Target, an AP2 domain-containing protein: MIKDKMHKHLNQVYYSMLARCYDEKHWAYKWYGKRGIGVSDEFSDVAKFRSWAMQNGVEFGLQLDRIDNDKDYSPSNCRWVPEHTNKRNRSDNVKYKGYILRDYLKKLSEENNISFSTLVYRYYRSVKRDDIIVNDETIDDVLLNYKKYDLRQFSKGVDMSGKTIVRDEKGRIVTYY

Starting design, a 63-residue minibinder: MITLDQVLALKDDENLIRGAKSYKKTKDSQVLHDIRKVLKDEFGEDFSDDDVKEFIDIMLFLQ

Co-folded model of the target and the binder:
Amino acid sequence: MIKDKMHKHLNQVYYSMLARCYDEKHWAYKWYGKRGIGVSDEFSDVAKFRSWAMQNGVEFGLQLDRIDNDKDYSPSNCRWVPEHTNKRNRSDNVKYKGYILRDYLKKLSEENNISFSTLVYRYYRSVKRDDIIVNDETIDDVLLNYKKYDLRQFSKGVDMSGKTIVRDEKGRIVTYY
Amino acid sequence: MITLDQVLALKDDENLIRGAKSYKKTKDSQVLHDIRKVLKDEFGEDFSDDDVKEFIDIMLFLQ
């Protein structure tokens, strides 16, 4: 049961690896096969690959990784690495001031002559920070006065090493010392 | 960390857009890993899985 499930999984991993290296239509081919990345003779068939994987620590949830990104898939250049997965909120369904997020950002973009891409970036950076509040009351200020919230923008050209950053209740940078 | 300039450099790459859509559809951790390796090839940086997920979200939201 579990052995059969892992067998099928390793087949999928193997043929996905071949596709990245040899299928010109695969989305990743540009960065794998087109760069000359291939598969070594030790992985010449799926049974050899599965045997290697089972002897080298494969578990569900691990990804096939090349140690040196400029070299082929081979037993000496491959390992199994964990995913560092965090759940992401689906922003497609988020609403602000009665608008779906996308429509609101497009409205702000048009009203303020700031590119849509810039506002999308500012939004996603801001919601990842625990000390920035993004809601109906704050979103305009966060997006339109972004430099007040983003240390990199606020401190442009200043060495901030070792400084303590003070933010207000909304996450705006007030001062540093 | 993913910067705006990095997103803008790749936002129209049809191959990477297809990769991002593949991850969103399948949640296949190998696809996420493959995208992370692509970003390392393009920018020379080791991005965290959270950074890669942020990149994917922004890329797809822009479409």

The binder has four helices. Helices 2 and 3 meet the target's Trp27 and Trp31, an aromatic patch bordered by positively charged Arg20, Lys30 and Arg35. Helix 3 also follows the target strand from Gln63 to Arg66. Helix 4 reaches the target loop from Glu83 to Asn86 and the helix carrying Tyr124.

All structures and effects on binding come from a computer model's assessment of the interface, not from experiments. Each candidate makes substitutions in the template, the best binder so far.

## Candidate 1

What happens with glutamine in place of Met1, tryptophan in place of Asp34 and tyrosine in place of Asp49?

Predicted binding is weaker, and the model cannot place the binder reliably. In the template, Met1 rests against target Arg125 and Arg152, Asp34 forms a salt bridge with target Arg20, and Asp49 hydrogen-bonds to the backbone of target His84. Disturbing any of these could be responsible.

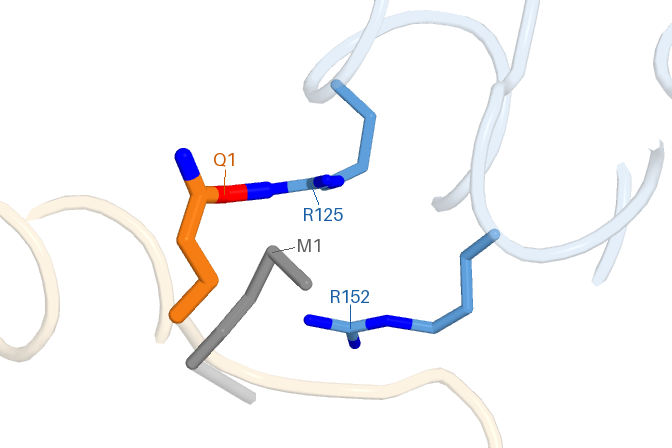
Glutamine in place of Met1 near target Arg125 and Arg152, with the old side chain gray, the new one orange and target residues blue. These views use one predicted model apiece and draw its polar contacts as dashes; a bond that most other predictions lack is treated as absent in the text.

## Candidate 2

How does the binder fare with aspartate in place of both Asn15 and Ser48?

Predicted binding is about the same, so the template stays. On helix 2, Asp15 keeps contact with both target tryptophans and adds a salt bridge to target Lys30. In a loop, Asp48 gains a hydrogen bond to target Asn86 while binder Asp50 loses one, perhaps an even trade.

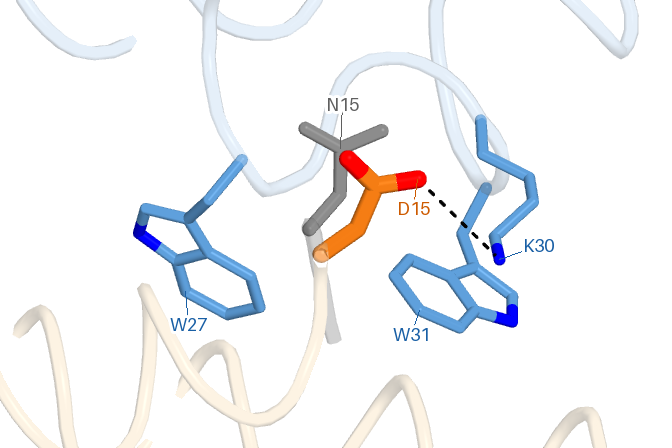
Aspartate in place of Asn15, with target Trp27, Lys30 and Trp31.

## Candidate 3

What does glutamate in place of Ser22 do?

It leaves predicted binding essentially unchanged and is not kept. The serine on helix 2 has no lasting target contact, whereas the longer glutamate hydrogen-bonds to target Trp27. Binder Asp51 and Glu54 also pair with target Arg129, so added contacts alone do not guarantee a gain.

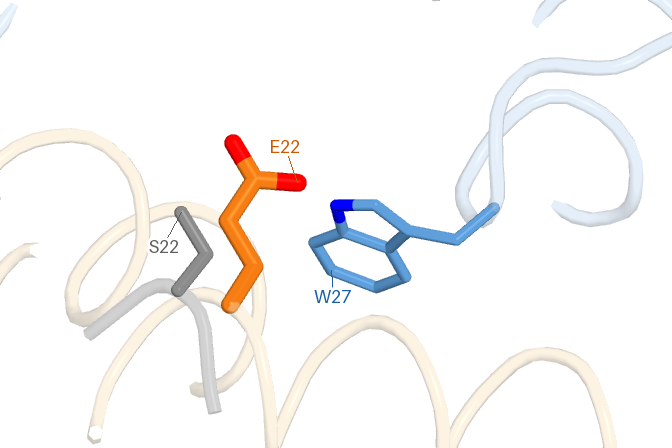
Glutamate in place of Ser22, beside target Trp27.

## Candidate 4

What follows from glutamate in place of Lys24, isoleucine in place of Val31 and asparagine in place of Asp57?

Binding is predicted to stay much the same, and the template stands. On helix 3, Ile31 sits more fully against target Trp27, while Asn57 on helix 4 loses the aspartate's contact with target Tyr124. Glu24 has no steady partner. The binder shifts, and its gains and losses may cancel.

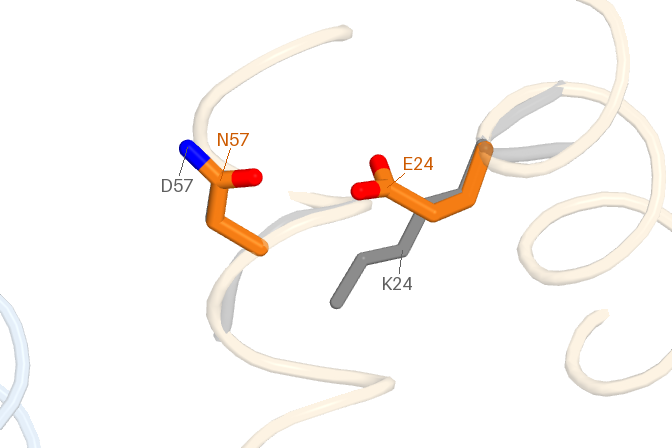
Asparagine in place of Asp57 and glutamate in place of Lys24, with the old binder overlaid on the new pose.

## Candidate 5

What about tyrosine in place of His33 and glutamate in place of Asp34?

The pair is predicted to weaken binding, and no dependable complex emerges. In the template's helix 3, His33 hydrogen-bonds to target Asp65 and the backbone of target Leu64, which the larger tyrosine may be unable to do. Glutamate preserves the charge facing target Arg20, making tyrosine the likelier cause, though neither is tested alone.

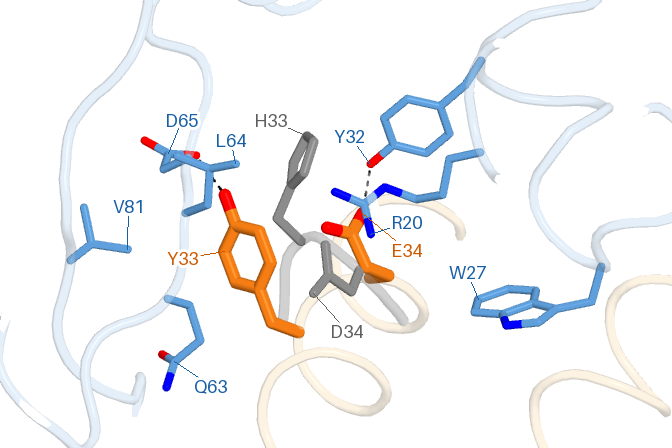
Tyrosine in place of His33 and glutamate in place of Asp34, with target residues including Arg20, Trp27, Leu64 and Asp65.

## Candidate 6

How do leucine in place of Met1, leucine in place of Glu42 and glutamine in place of Asp57 play out?

They make little difference to predicted binding and are set aside. All three new side chains only graze the target, and leucine cannot reproduce Glu42's hydrogen bond to target Trp31. New contacts elsewhere, including a backbone hydrogen bond between binder Asp49 and target His84, may compensate.

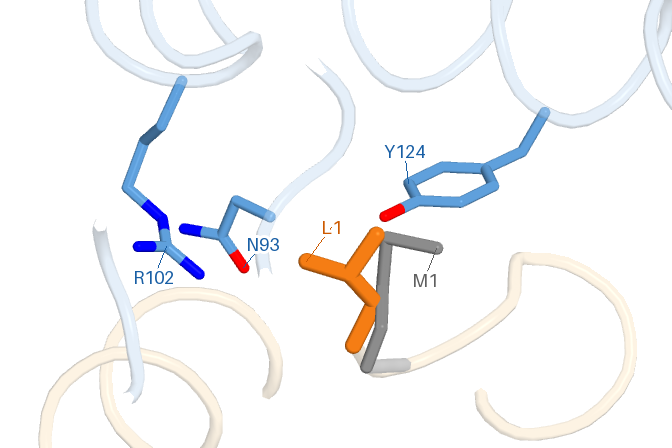
Leucine in place of Met1 near target Asn93, Arg102 and Tyr124, with the old binder overlaid on the new pose.

## Candidate 7

What is the effect of isoleucine in place of Asn15?

This substitution is predicted to weaken binding, leaving the binder's position uncertain. Asn15 lies against target Trp27 and Trp31, yet a hydrophobic replacement does not help. Since aspartate is tolerated in candidate 2, this spot on helix 2 may prefer a small polar side chain.

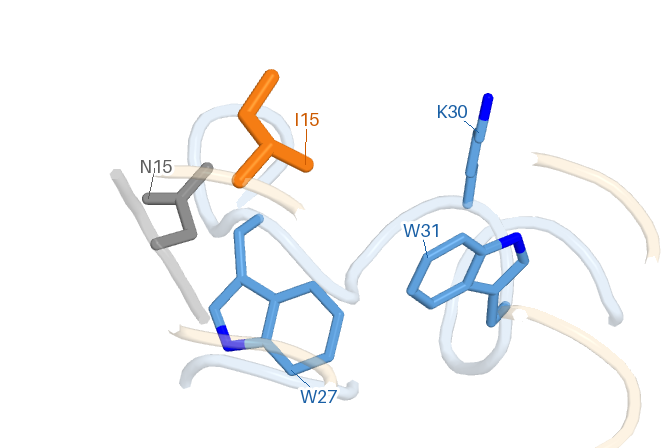
Isoleucine in place of Asn15, with target Trp27, Lys30 and Trp31.

## Candidate 8

What comes of methionine in place of Leu16?

Predicted binding hardly moves, and the template is retained. From helix 2, leucine only brushes the two target tryptophans. The flexible methionine settles against target Trp31, apparently adding too little to matter.

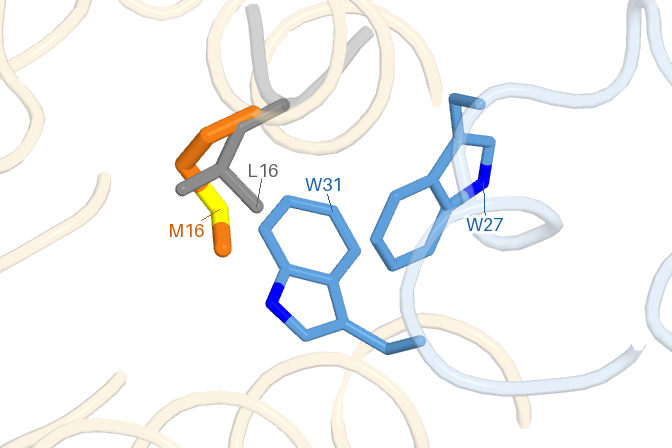
Methionine in place of Leu16, beside target Trp27 and Trp31.

## Candidate 9

How does phenylalanine in place of Asp34 fare?

Predicted binding is weaker, with no trustworthy placement of the binder. Although Asp34 touches target Trp27, an aromatic ring cannot replace its salt bridge to target Arg20. Lost charge, added bulk or both probably hurt, consistent with the tryptophan in candidate 1.

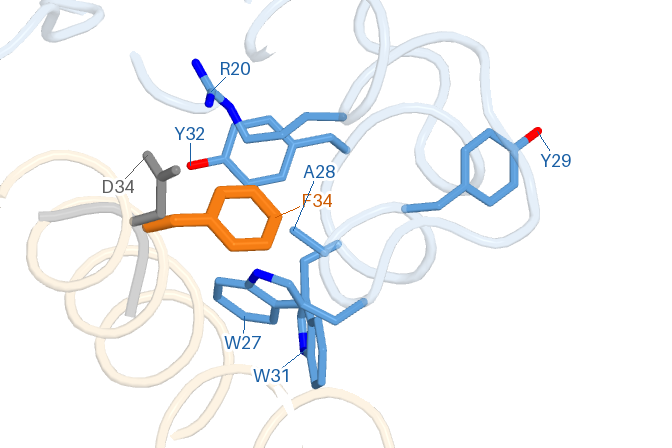
Phenylalanine in place of Asp34, overlaid on the earlier pose, with target residues including Arg20, Trp27 and Tyr32.

## Candidate 10

What happens with glutamine in place of Asp13, tryptophan in place of Asn15 and histidine in place of Ser29?

Together they are predicted to weaken binding greatly, and the model finds no convincing arrangement. They remove the loop charge that pairs with target Lys30, add bulk beside the target tryptophans, and replace a serine that hydrogen-bonds to target Gln63. Their separate costs are unknown.

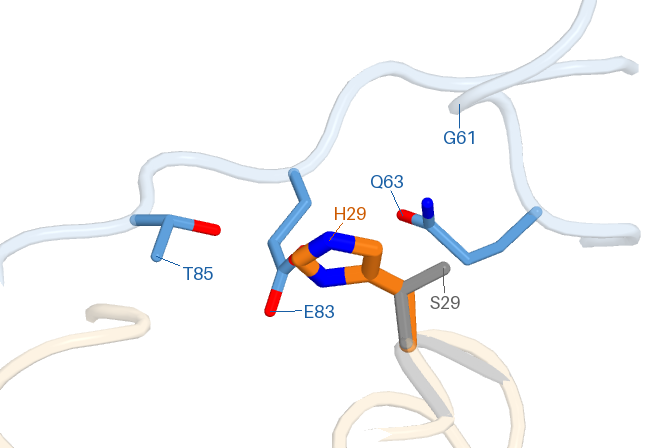
Histidine in place of Ser29, overlaid on the earlier pose, with target Gly61, Gln63, Glu83 and Thr85.

## Candidate 11

What about phenylalanine in place of Ile2, tryptophan in place of Val38 and aspartate in place of Glu54?

Weaker binding is predicted, without a reliable structure to explain it. Val38 on helix 3 fits against both target tryptophans, where a large ring may crowd. Shortening Glu54 could strain its salt bridge to target Arg125, while Ile2 has little contact to lose.

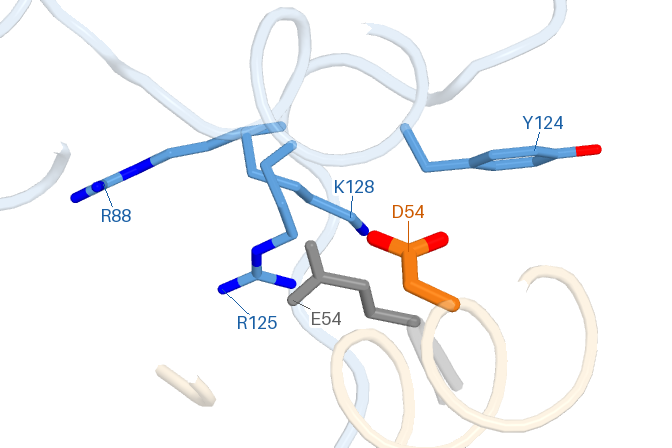
Aspartate in place of Glu54, with target Arg88, Tyr124, Arg125 and Lys128.

## Candidate 12

What does aspartate in place of Ser48 do alone?

It is predicted to strengthen binding, and this candidate becomes the template. The contacts do not readily explain why: serine has no steady partner, and aspartate only skims target His84. Just ahead of helix 4, aspartate might stabilize the helix's start, although no gain appears when it accompanies Asp15 in candidate 2.

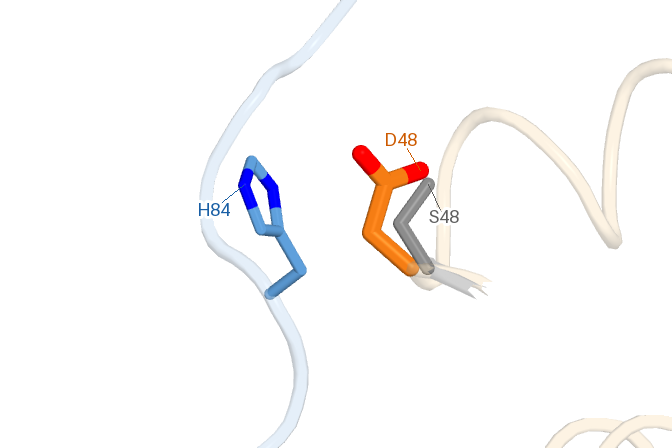
Aspartate in place of Ser48, near target His84.

## Candidate 13

What follows from glutamate in place of Asp5 and tryptophan in place of Val31?

Predicted binding is much weaker, and the complex cannot be modelled with confidence. Asp5 on helix 1 has no lasting target contact, and Val31 lies just at the edge of target Trp27. Isoleucine is tolerated there in candidate 4, so tryptophan may be too large, though the glutamate could contribute.

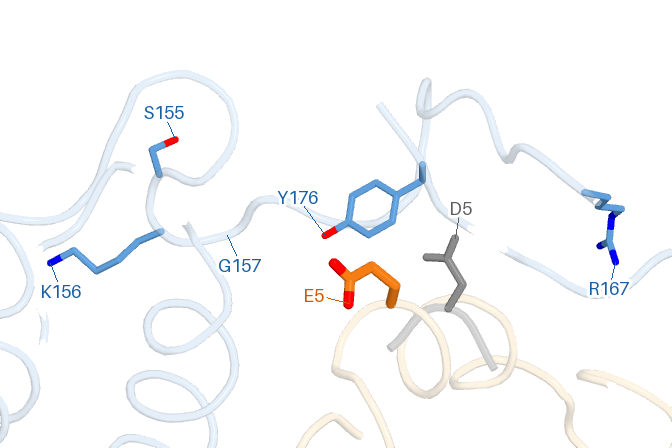
Glutamate in place of Asp5, with target Ser155, Lys156, Gly157, Arg167 and Tyr176.

## Candidate 14

How do methionine in place of Asp13 and tyrosine in place of Ser29 play out?

They are predicted to weaken binding. Met13 gives up the salt bridge to target Lys30 and the contact with target Trp31. On helix 3, Tyr29 lies against target Gln63 and Glu83 but lacks serine's hydrogen bond. The binder shifts, and its new contacts apparently fail to repay these losses.

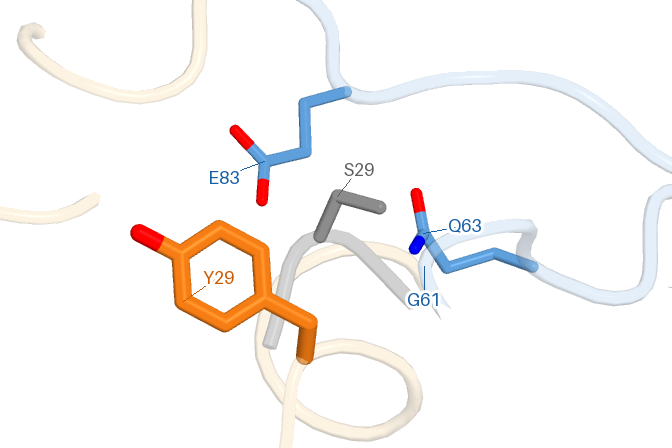
Tyrosine in place of Ser29, with target Gly61, Gln63 and Glu83.

## Candidate 15

What comes of proline in place of Asp13, methionine in place of Leu16 and valine in place of Arg36?

Predicted binding is weaker. Pro13 loses the contacts with target Lys30 and Trp31, although binder Asp12 takes them over. Met16 is neutral alone in candidate 8, and neither residue at binder position 36 steadily touches the target. The cause is unclear; proline may constrain the loop, or valine may destabilize helix 3.

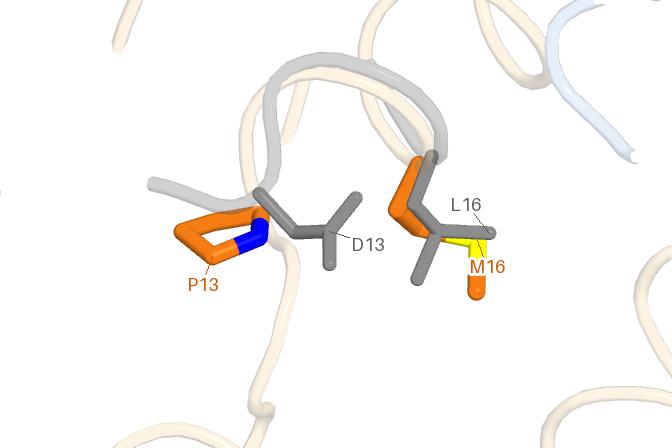
Proline in place of Asp13 and methionine in place of Leu16, with the old binder overlaid on the new pose.

## Candidate 16

What happens with glutamate in place of Asp34 and tyrosine in place of Asp41?

Predicted binding is much stronger, and both helix 3 substitutions enter the template. Glu34 keeps the contacts with target Arg20 and Trp27, and its longer side chain adds a hydrogen bond to target Tyr32. Tyr41 trades a salt bridge to target Arg35 and a hydrogen bond to target Asn69 for packing against target Trp31 and Arg35. Either or both may supply the gain.

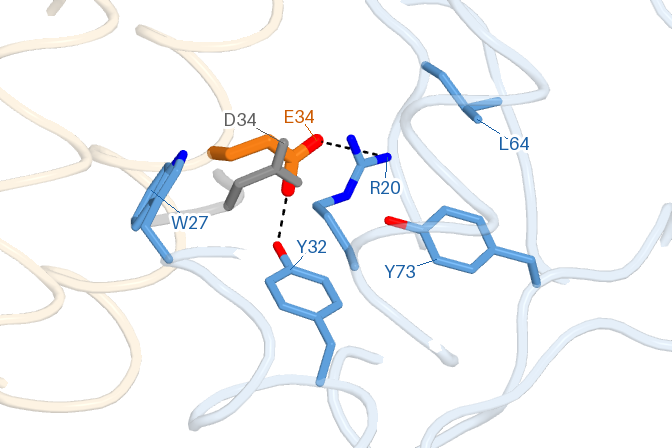
Glutamate in place of Asp34, with target Arg20, Trp27, Tyr32, Leu64 and Tyr73.

## Candidate 17

What is the effect of glutamine in place of Tyr41?

It is predicted to weaken binding, so tyrosine stays. Glutamine touches and hydrogen-bonds to target Arg35 but loses target Trp31. This suggests that a ring spanning both residues is worth more here than a polar link to the arginine.

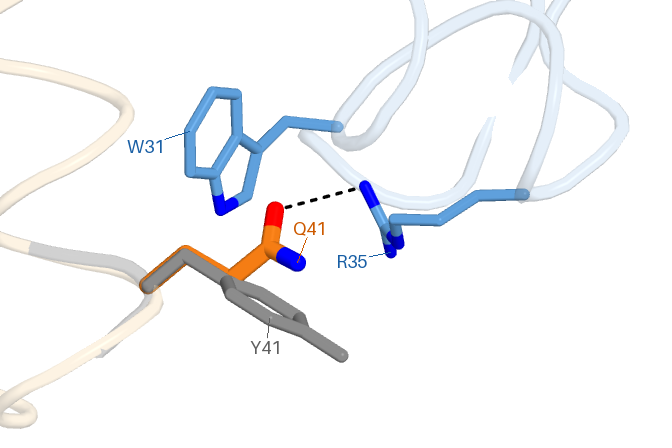
Glutamine in place of Tyr41 near target Trp31 and Arg35, with the old binder overlaid on the new pose.

## Candidate 18

What about arginine in place of Ile2, serine in place of Asp49 and glutamate in place of Asp50?

The three are predicted to strengthen binding and are carried forward. On helix 4, Ser49 replaces a likely repulsion from target Glu83 with a hydrogen bond, keeping the bonds to target His84. The binder shifts, and Glu50 forms a salt bridge with target Arg102, though it too approaches target Glu83. Arg2 merely grazes target Val94. Better charge matching is plausible, but no substitution is isolated.

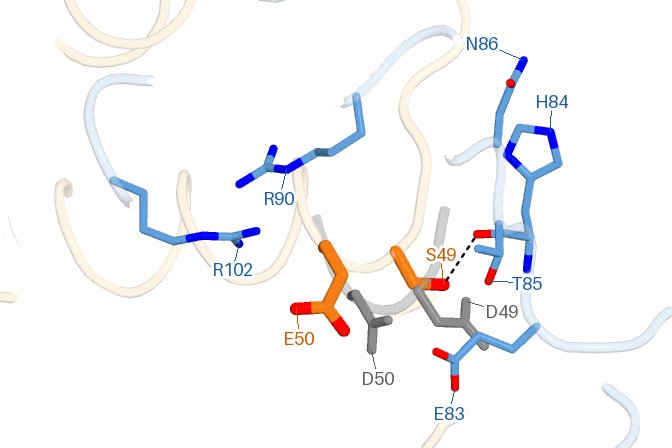
Serine in place of Asp49 and glutamate in place of Asp50, with target residues including Glu83, His84, Arg90 and Arg102.

## Candidate 19

How does the binder fare with phenylalanine in place of both Arg2 and Arg18, and tyrosine in place of Gln30?

Predicted binding is far weaker, and the template stands. Phe18 on helix 2 still meets target Trp27 but loses arginine's hydrogen bond to the backbone of target Lys25. Tyr30 on helix 3 exchanges a bond to the backbone of target Leu64 for one to target His9. Phe2 makes little contact, so the lost backbone bonds are the likelier explanation.

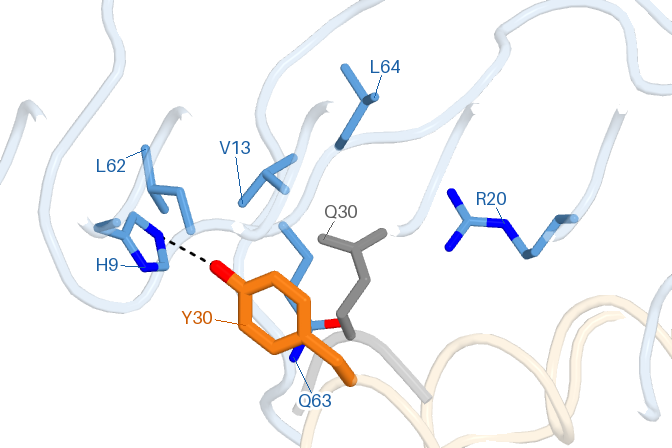
Tyrosine in place of Gln30, with target residues including His9, Val13, Gln63 and Leu64.

## The resulting design

The best design overall is candidate 18: MRTLDQVLALKDDENLIRGAKSYKKTKDSQVLHEIRKVLKYEFGEDFDSEDVKEFIDIMLFLQ

It carries Arg2, Glu34, Tyr41, Asp48, Ser49 and Glu50. Its predicted binding is much stronger than the starting design's, and its interface is modelled with confidence.

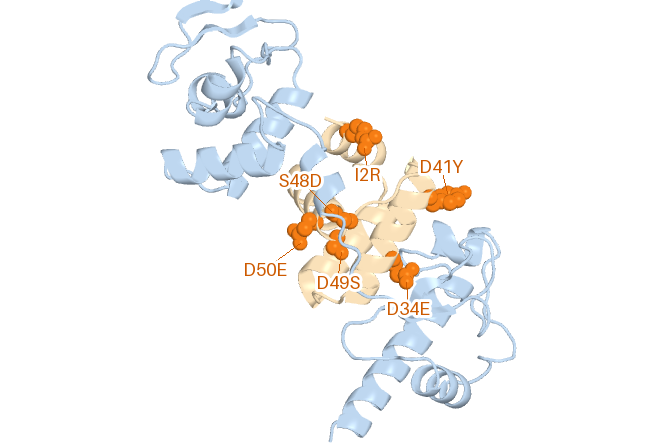
The final complex, with the target pale blue, the binder pale orange and side chains that differ from the start as orange spheres.

What does this target want from a binder?

The predictions favor an interface centered on helix 3, with an acid at binder position 34 facing target Arg20 and an aromatic ring at 41 against target Trp31 and Arg35. Glutamate with tyrosine is the best pairing tried. Compact hydrophobic Ile35 and Val38 cover the target tryptophans, while polar Ser29, Gln30, His33 and Lys37 bond along the target strand.

On one flank, the predictions favor keeping binder Asp13 for target Lys30, a small polar residue at 15, and Arg18 for the target backbone. On the other, they favor aspartate at 48 and, tested together, serine at 49 beside target Glu83 and glutamate at 50 reaching target Arg102.

They disfavor isoleucine at binder position 15, phenylalanine at 34 and glutamine at 41. Larger aromatic residues at 15, 29, 30, 31, 33 and 38 also look risky, although that evidence comes only from combined substitutions.